Side-chain swaps in a nanobody against a plant autophagy-related protein

The target was an autophagy-related protein from a flowering plant, and the binder was a 123-residue nanobody. All structures and changes in binding were predicted by computation, and none was confirmed by measurement.

Target sequence: MAKSYFKQENDLEKRKAEAARIREKYTDRIPVIVEKAENSDIPSIDKKKYLVPADLTVGQFVYVIRKRIKLSPEKAIFIFVDNVLPPTGAIMSAIYEEKKDEDGFLYVSYSGENTFGW

Starting nanobody: EVQLLESGGGEVQPGGSLRLSCAASGFIVSRSDMSWYRQAPGKQREWVSTINAAGRISYAESVKGRFTISRDNAKNTLYLQMSSLRAEDTAVYYCAKLDDDPFDDYEVLDLYWGQGTLVTVKP

The two are predicted to dock like this:
Amino acid sequence: MAKSYFKQENDLEKRKAEAARIREKYTDRIPVIVEKAENSDIPSIDKKKYLVPADLTVGQFVYVIRKRIKLSPEKAIFIFVDNVLPPTGAIMSAIYEEKKDEDGFLYVSYSGENTFGW
Amino acid sequence: EVQLLESGGGEVQPGGSLRLSCAASGFIVSRSDMSWYRQAPGKQREWVSTINAAGRISYAESVKGRFTISRDNAKNTLYLQMSSLRAEDTAVYYCAKLDDDPFDDYEVLDLYWGQGTLVTVKP
Repeated sequence: MAKSYFKQENDLEKRKAEAARIREKYTDRIPVIVEKAENSDIPSIDKKKYLVPADLTVGQFVYVIRKRIKLSPEKAIFIFVDNVLPPTGAIMSAIYEEKKDEDGFLYVSYSGENTFGW
Repeated sequence: EVQLLESGGGEVQPGGSLRLSCAASGFIVSRSDMSWYRQAPGKQREWVSTINAAGRISYAESVKGRFTISRDNAKNTLYLQMSSLRAEDTAVYYCAKLDDDPFDDYEVLDLYWGQGTLVTVKP
């Protein structure tokens, strides 16, 4: 089970309140928390919080993450939702509705390996 | 105001070629992250190709070697040169622009689409 740094720093009530507030302001966006998978030596991301349009694909979101971490072109990156590698063509809003946390955020991890956890 | 207008779609025989254009206004194509997507009937919209602001180009595996993305700064236009077309390439093709802007400690992503242009590869 991956640990979330955002969950460790903020209790559930605080996270629920933030997600509700940001969704009220950005009703056409989904709130996403992006964190590096444990023990991956891939570079750390400088921005962890994203407001994502409903029709953005996983592949487009992976590109955003690559850009933020300035990943060398030869290095692989994989993203995981609930320990599962979503297809690159999947729509982020569909993933959100299926996999959003009880706090209202979608949690995404990234790694240099295509196997989550270890 | 961001506007994207695709053109150049039509009917073509297998093995044929088409060039799609995306005329852009309200922003500079050569300084933006620009993409092509397509949606076949009954299927999810799928990524085809991207040229980023720095000029780096990437392609979906299904189109590598057959499609070429490019841009023309003077015309503020994005192109997709398609060759060796196959029946499975039949789709509505969309030009897309992806922005990210900060708000507090969030990055707000904005995705802009054109209306699309239909490509039909006849059996």

Residues are numbered sequentially along each chain, without an antibody numbering scheme. In the starting model, the binder's CDR3 loop lay along a target strand, with E107 and L109 making backbone hydrogen bonds to the stretch from target K49 to L51. Binder Y106 sat among target I22, K49, Y50, L51 and F105, while binder L109 reached a second, largely hydrophobic patch around target F61 and V64. CDR1, CDR2 and the framework met the target between D55 and K67. Each trial made its swaps in the best design so far, called the parent sequence.

Trial 1. D33E+Y106H+L109Y altered the CDR1 aspartate paired with target K67 and the occupants of both hydrophobic patches. In comparison to the parent sequence, this binder showed a large predicted loss of affinity. It could not be placed reliably on the target, so the cause was uncertain, though histidine may have filled one patch poorly or tyrosine crowded the other.

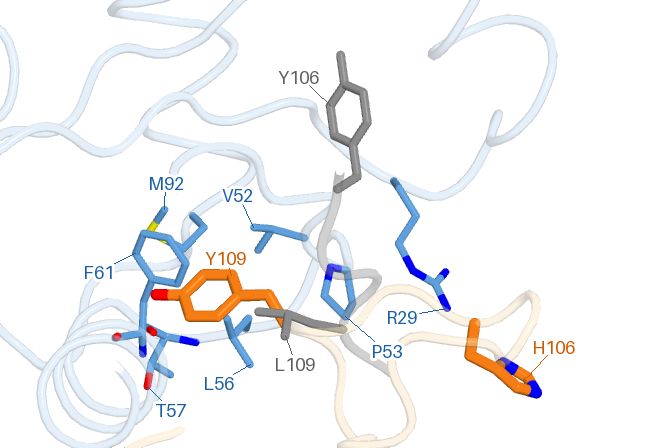
L109Y and Y106H laid onto the parent's pose, with old side chains gray, new ones orange and target residues, including P53 and F61, blue. Dashes in these pictures mark polar contacts in a single prediction; only those that persist from model to model count as bonds in the text.

Trial 2. E107I+D110Y replaced two CDR3 acids, the first salt-bridged to target K47 and R68, the second to target R29. The prediction classed the mutant as affinity-enhancing, and it became the parent sequence. I107 kept the backbone bonds and lay against target K47, Y50 and R68, while Y110 rested on target R29. The long stems of lysine and arginine offer nonpolar surface, which may explain why packing could replace charge pairing, but neither swap was tested alone.

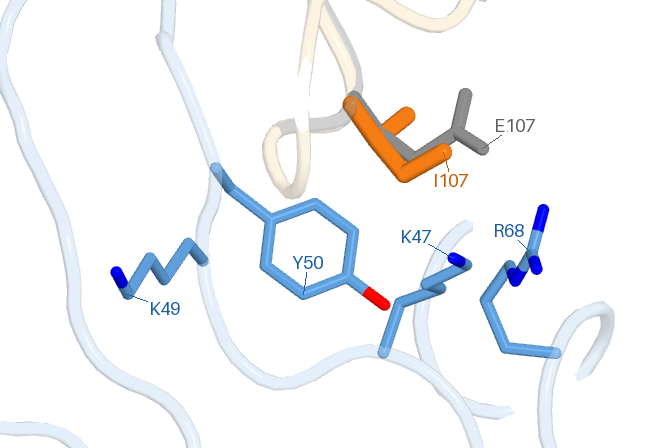
E107I beside target K47, K49, Y50 and R68.

Trial 3. F103S+D105S+Y106R changed the CDR3 phenylalanine on target I22, K25 and Y26, the aspartate paired with target K49, and the tyrosine in the first patch. The predicted outcome was a loss of affinity. R106 retained only target K49 and L51, S103 left its helix-side contacts, and S105 could form no salt bridge. Reduced hydrophobic packing probably contributed.

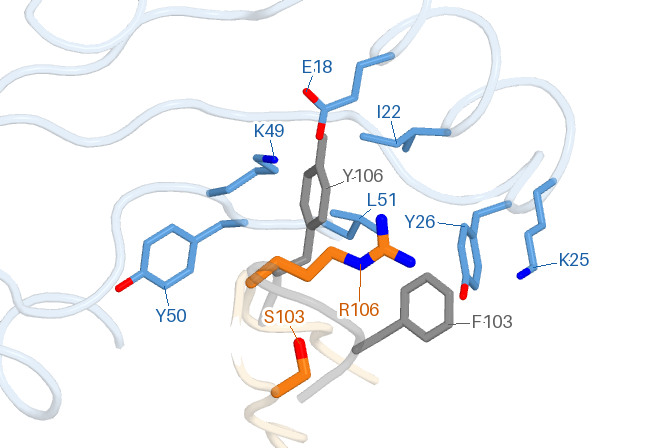
Y106R and F103S near target I22, Y26, K49 and L51.

Trial 4. R56K+F103V+L111F changed a CDR2 arginine touching target P73, the ring at 103, and a CDR3 leucine against target P53, D55, L56 and Q60. Relative to the parent sequence, predicted affinity fell. K56 found no lasting partner, V103 only grazed target Y26, and F111 kept just target L56 and Q60. Contacts thinned at every site, so no single swap could be blamed.

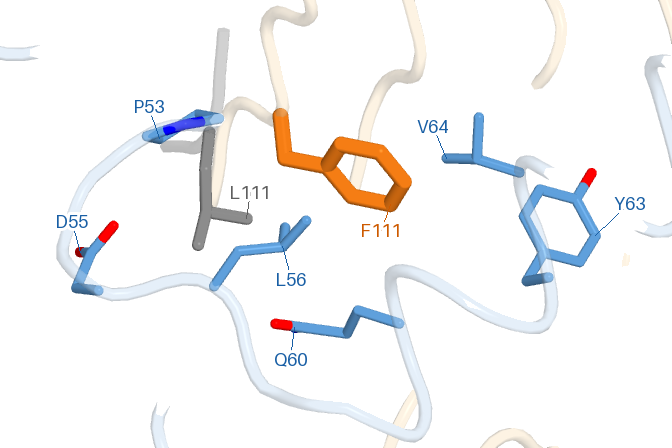
L111F among target P53, D55, L56 and Q60.

Trial 5. I107E+L109A restored the glutamate beside target K47 and R68 and shortened the leucine lying on target P53, F61 and V64. The mutant was computed to be strongly affinity-reducing. No dependable binding arrangement emerged. Since the starting design had accommodated E107, the likelier cause was alanine leaving the second patch unfilled.

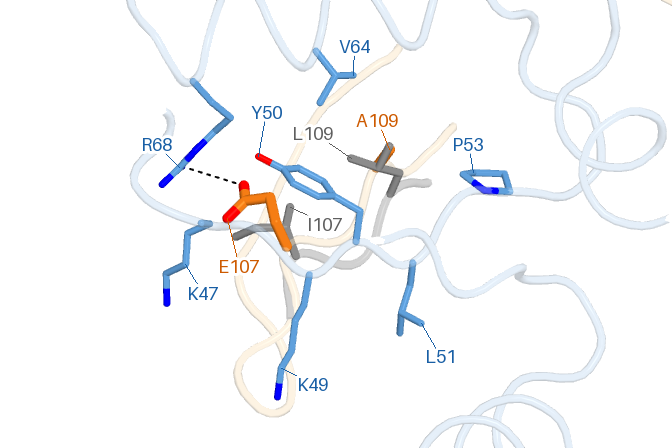
I107E and L109A with target K47, Y50, P53, V64 and R68.

Trial 6. V108E+L111F put an acid where CDR3 valine had touched target Y26 and L51, and again enlarged the leucine near target L56. The prediction was a large loss of affinity. E108 formed a salt bridge with target R29, but binder F103 lost target I22 and K25, and binder L98 lost target L56. In this setting, lost packing may have outweighed the added charge pairing.

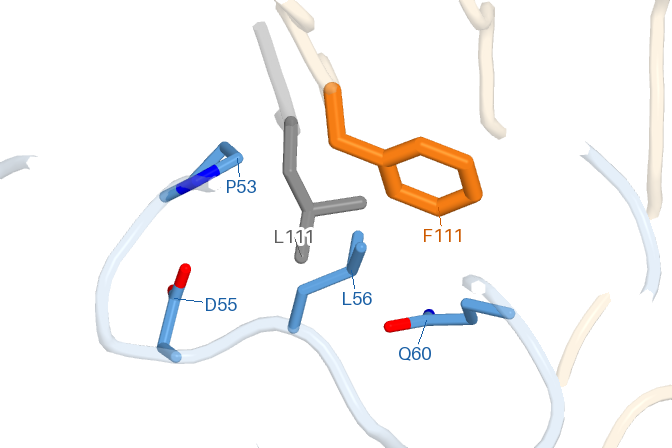
L111F next to target P53, D55, L56 and Q60.

Trial 7. L98P+L109I+L111V exchanged three CDR3 leucines that together covered target P53, L56, F61 and V64. Against the parent sequence, the binder carrying them lost predicted affinity. I109 preserved the leucine's contacts, but V111 scarcely reached the target, P98 moved to target Q60 and Y63, and binder D33 parted from target Y63 and K67. The shorter valine or proline's constrained backbone could have been responsible.

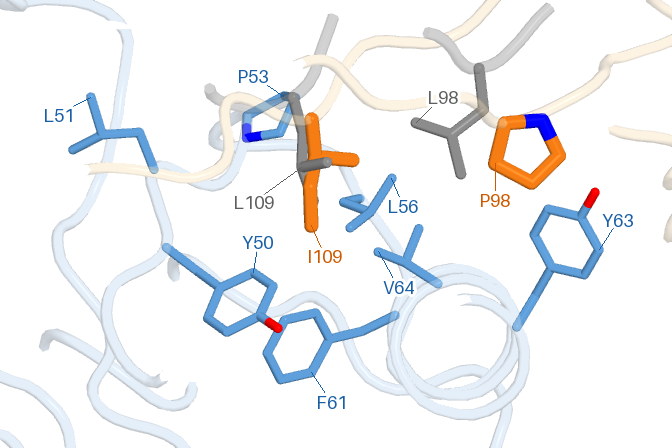
L109I and L98P near target L56, F61, Y63 and V64.

Trial 8. I107L+V108L+L111F reshaped hydrophobic residues that touched, among others, target K47, Y26 and P53, respectively. The computed classification was affinity-reducing. L108 added target R29, but L107 lost target K47, F111 lost target P53 and D55, and binder L98 again left target L56. Preserving hydrophobic character was apparently not enough to preserve the fit.

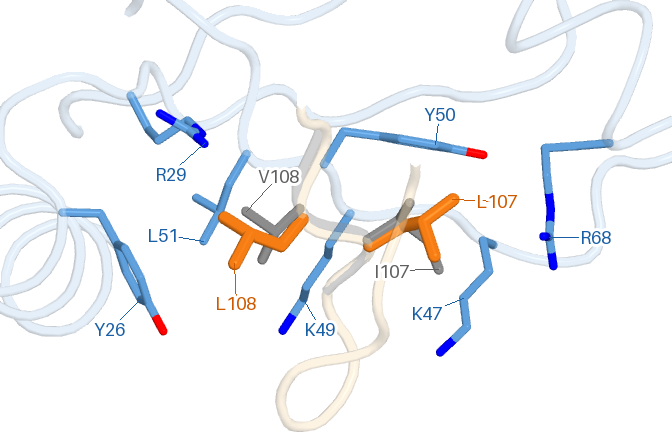
I107L and V108L beside target Y26, R29, Y50 and R68.

Trial 9. F103P+D104S+L111I replaced the ring on target I22, K25 and Y26, an aspartate brushing target R21, and the leucine by target L56. The predicted outcome was a steep drop in affinity. The model gave no trustworthy placement from which to read contacts. Proline may have distorted CDR3, though the other swaps could not be excluded.

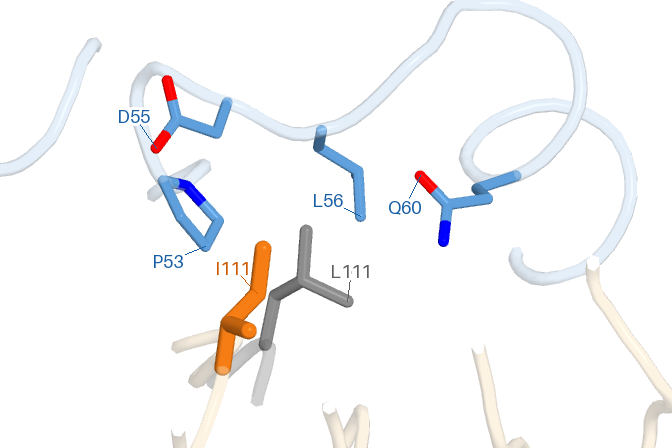
L111I with target P53, D55, L56 and Q60.

Trial 10. D33L+N52E+V108E involved all three CDRs: D33 had bonded to target Y63 and K67, N52 had skimmed target Y63, and V108 had lain on target Y26 and L51. In comparison to the parent sequence, this binder showed a large predicted gain in affinity, and its swaps were carried forward. L33 and E52 both settled against target Y63, and E108 paired with target R29. Nearby, binder S35 gained a hydrogen bond to target Q60, and framework Y37 and R45 engaged target D55. Because V108E had also appeared in the sharp loss of trial 6, better seating around target Q60 and Y63 was a more plausible explanation than its salt bridge alone.

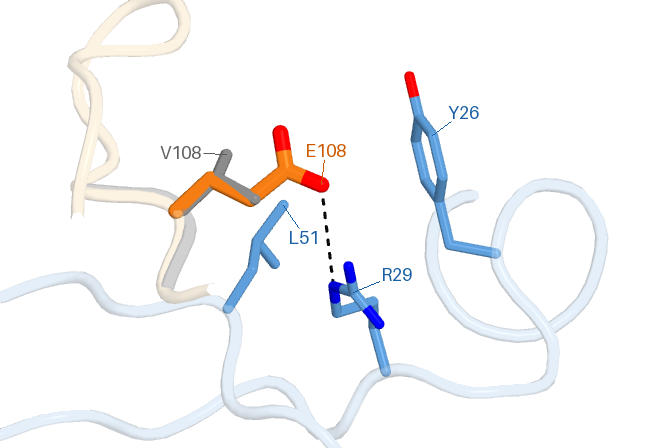
V108E beside target Y26, R29 and L51.

Trial 11. D105F+L109H removed the aspartate paired with target K49 and the leucine on target P53, F61 and V64. The prediction classed the mutant as strongly affinity-reducing. As with tyrosine and alanine at 109, no reliable complex was obtained. That pattern suggested the second patch needed a leucine-sized aliphatic side chain, although D105F may also have mattered.

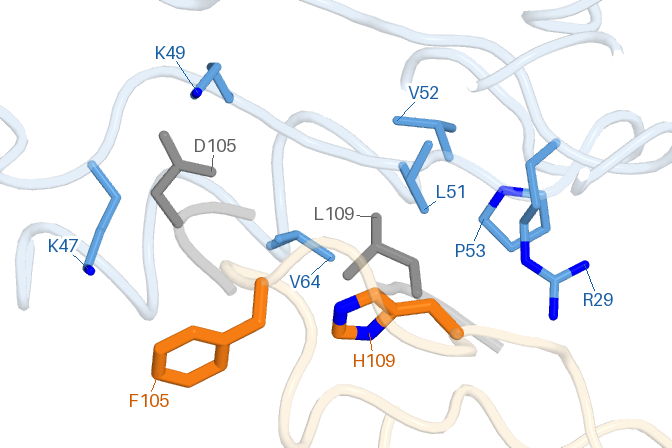
L109H and D105F near target K49, L51, P53 and V64.

Trial 12. F103V+D104E+L111F changed a phenylalanine now on target Y26 and L51, an aspartate with no stable partner, and the leucine on target P53, D55 and L56. The predicted outcome was a gain of affinity, making this the parent sequence. The longer E104 reached target R21 and K25 with salt bridges and hydrogen-bonded to target Y26. V103 stayed on that tyrosine, and F111 covered target P53, L56 and Q60. F103V and L111F had accompanied a loss in trial 4, so their effect may have depended on E104 or on the swaps inherited from trial 10.

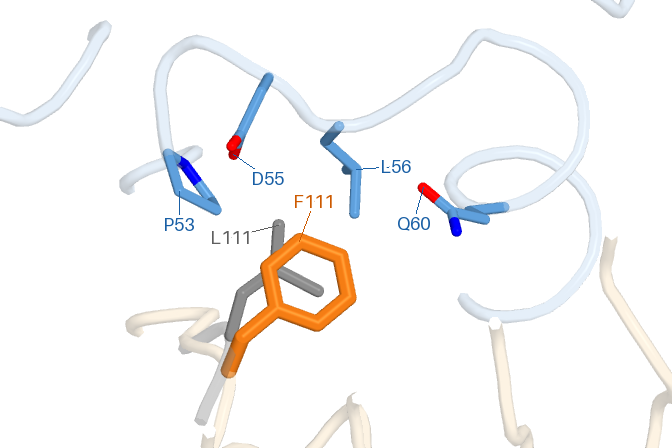
L111F against target P53, D55, L56 and Q60.

Trial 13. R31H+S35N altered two CDR1 residues, one at the edge of target Y63 and one hydrogen-bonded to target Q60. Compared with the parent sequence, predicted affinity was about the same, and the swaps were not kept. H31 remained peripheral and N35 preserved the hydrogen bond, which probably explained the tie.

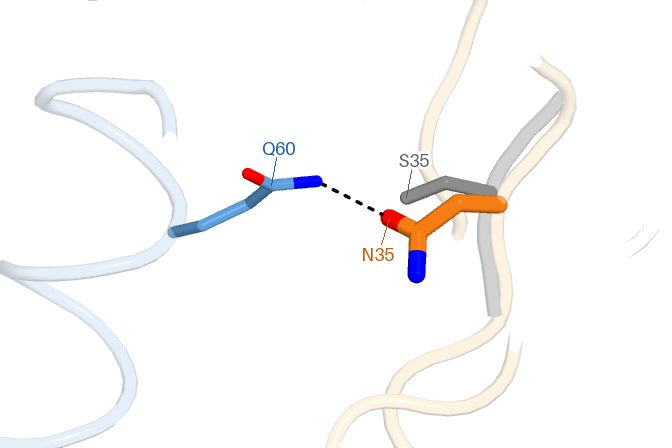
S35N beside target Q60.

Trial 14. E104G+I107E+E108L removed the acids paired with target R21, K25 and R29, and replaced the isoleucine on target K47, Y50 and R68. The mutant was computed to be roughly affinity-neutral and was set aside. G104 lost its salt bridges, E107 formed others with target K47 and R68, and L108 lay on target Y26, R29 and L51. Gains and losses may have cancelled, or these positions may simply have been tolerant.

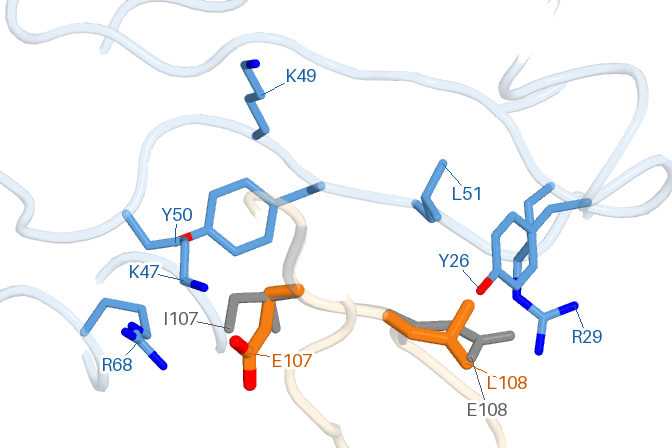
I107E and E108L with target Y26, R29, K47 and R68.

Trial 15. A53T+E104G enlarged a CDR2 alanine just within reach of target Y63 and again removed the glutamate bridging target R21 and K25. The prediction was essentially no change in affinity, so the parent sequence stayed. T53 leaned on target Y63, while G104 made no persistent contact. Unless threonine compensated, the E104 salt bridges were probably worth less than they appeared, as is common for exposed ion pairs.

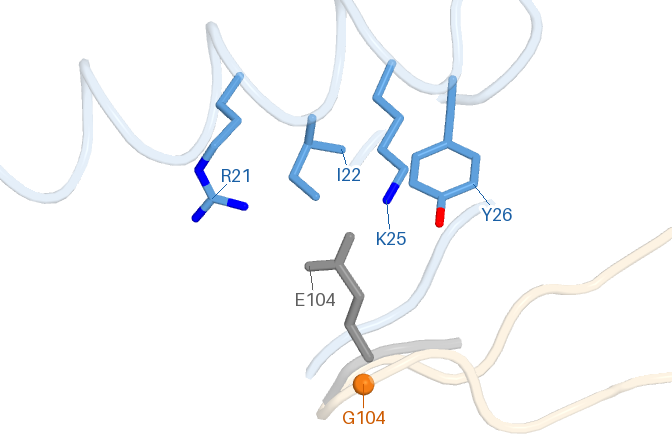
E104G near target R21, I22, K25 and Y26.

Trial 16. T50L+L98D+Y110N replaced a CDR2 threonine hydrogen-bonded to target Q60, a leucine on target L56, and a tyrosine lightly touching target R29 and P53. Relative to the parent sequence, the binder showed a large loss of predicted affinity. It shifted on the target, with D98 pairing with target K67 and N110 bonding to target R29. Binder positions 33, 35 and 50 all lost their hold on target Q60, and the new polar contacts presumably could not repay that disruption.

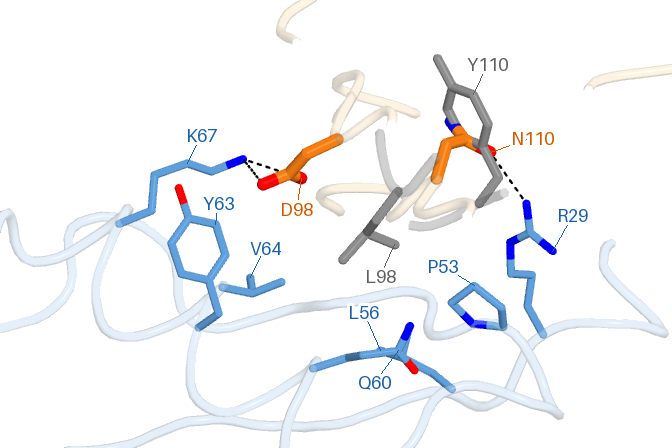
L98D and Y110N among target R29, L56, Q60 and K67.

Trial 17. Y106W+F111Y exchanged the aromatic residue in the first patch and the one on target P53, L56 and Q60. The computed classification was approximately affinity-neutral, and the parent sequence was retained. W106 kept the tyrosine's contacts, including a hydrogen bond to target E18, and added target P31. Y111 lost target P53 but hydrogen-bonded to target Q60. The first patch seemed to have room for a larger ring, with no evident benefit in this pairing.

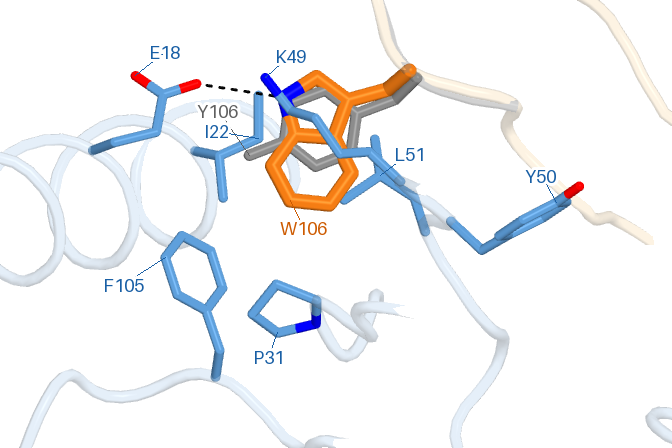
Y106W among target E18, I22, P31, L51 and F105.

The best design came from trial 12 and carried D33L+N52E+F103V+D104E+E107I+V108E+D110Y+L111F. It was predicted to bind far better than the starting nanobody, and its interface was modelled with confidence.

Final nanobody: EVQLLESGGGEVQPGGSLRLSCAASGFIVSRSLMSWYRQAPGKQREWVSTIEAAGRISYAESVKGRFTISRDNAKNTLYLQMSSLRAEDTAVYYCAKLDDDPVEDYIELYFYWGQGTLVTVKP

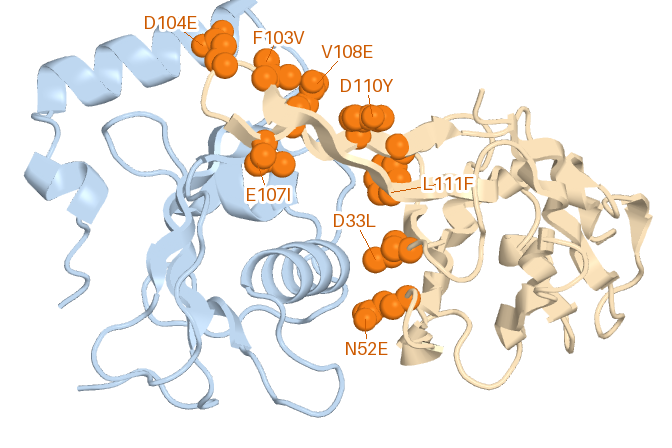
The final complex, with the target pale blue, the binder pale orange and side chains that differ from the start as orange spheres.

For this target, the predictions favored a CDR3 that paired its backbone with target K49 and L51 and filled the hydrophobic patch on either side. That meant a large aromatic residue at binder position 106, tyrosine or tryptophan, and leucine at 109. Between them, positions 107 and 108 accepted acidic or aliphatic side chains, depending on their companions. Position 111 suited leucine or, in the later background, an aromatic ring, while the salt bridges from 104 appeared dispensable.

Outside CDR3, the models favored close seating on target Q60 and Y63, with leucine at binder position 33, glutamate at 52, and hydrogen-bonding side chains at 35, 37 and 50. They disfavored combinations containing histidine or arginine at 106, alanine, histidine or tyrosine at 109, proline at 98 or 103, or aspartate at 98. Because swaps always came in groups, these preferences remained inferences, but extra salt bridges generally did not rescue predicted affinity once hydrophobic packing was lost.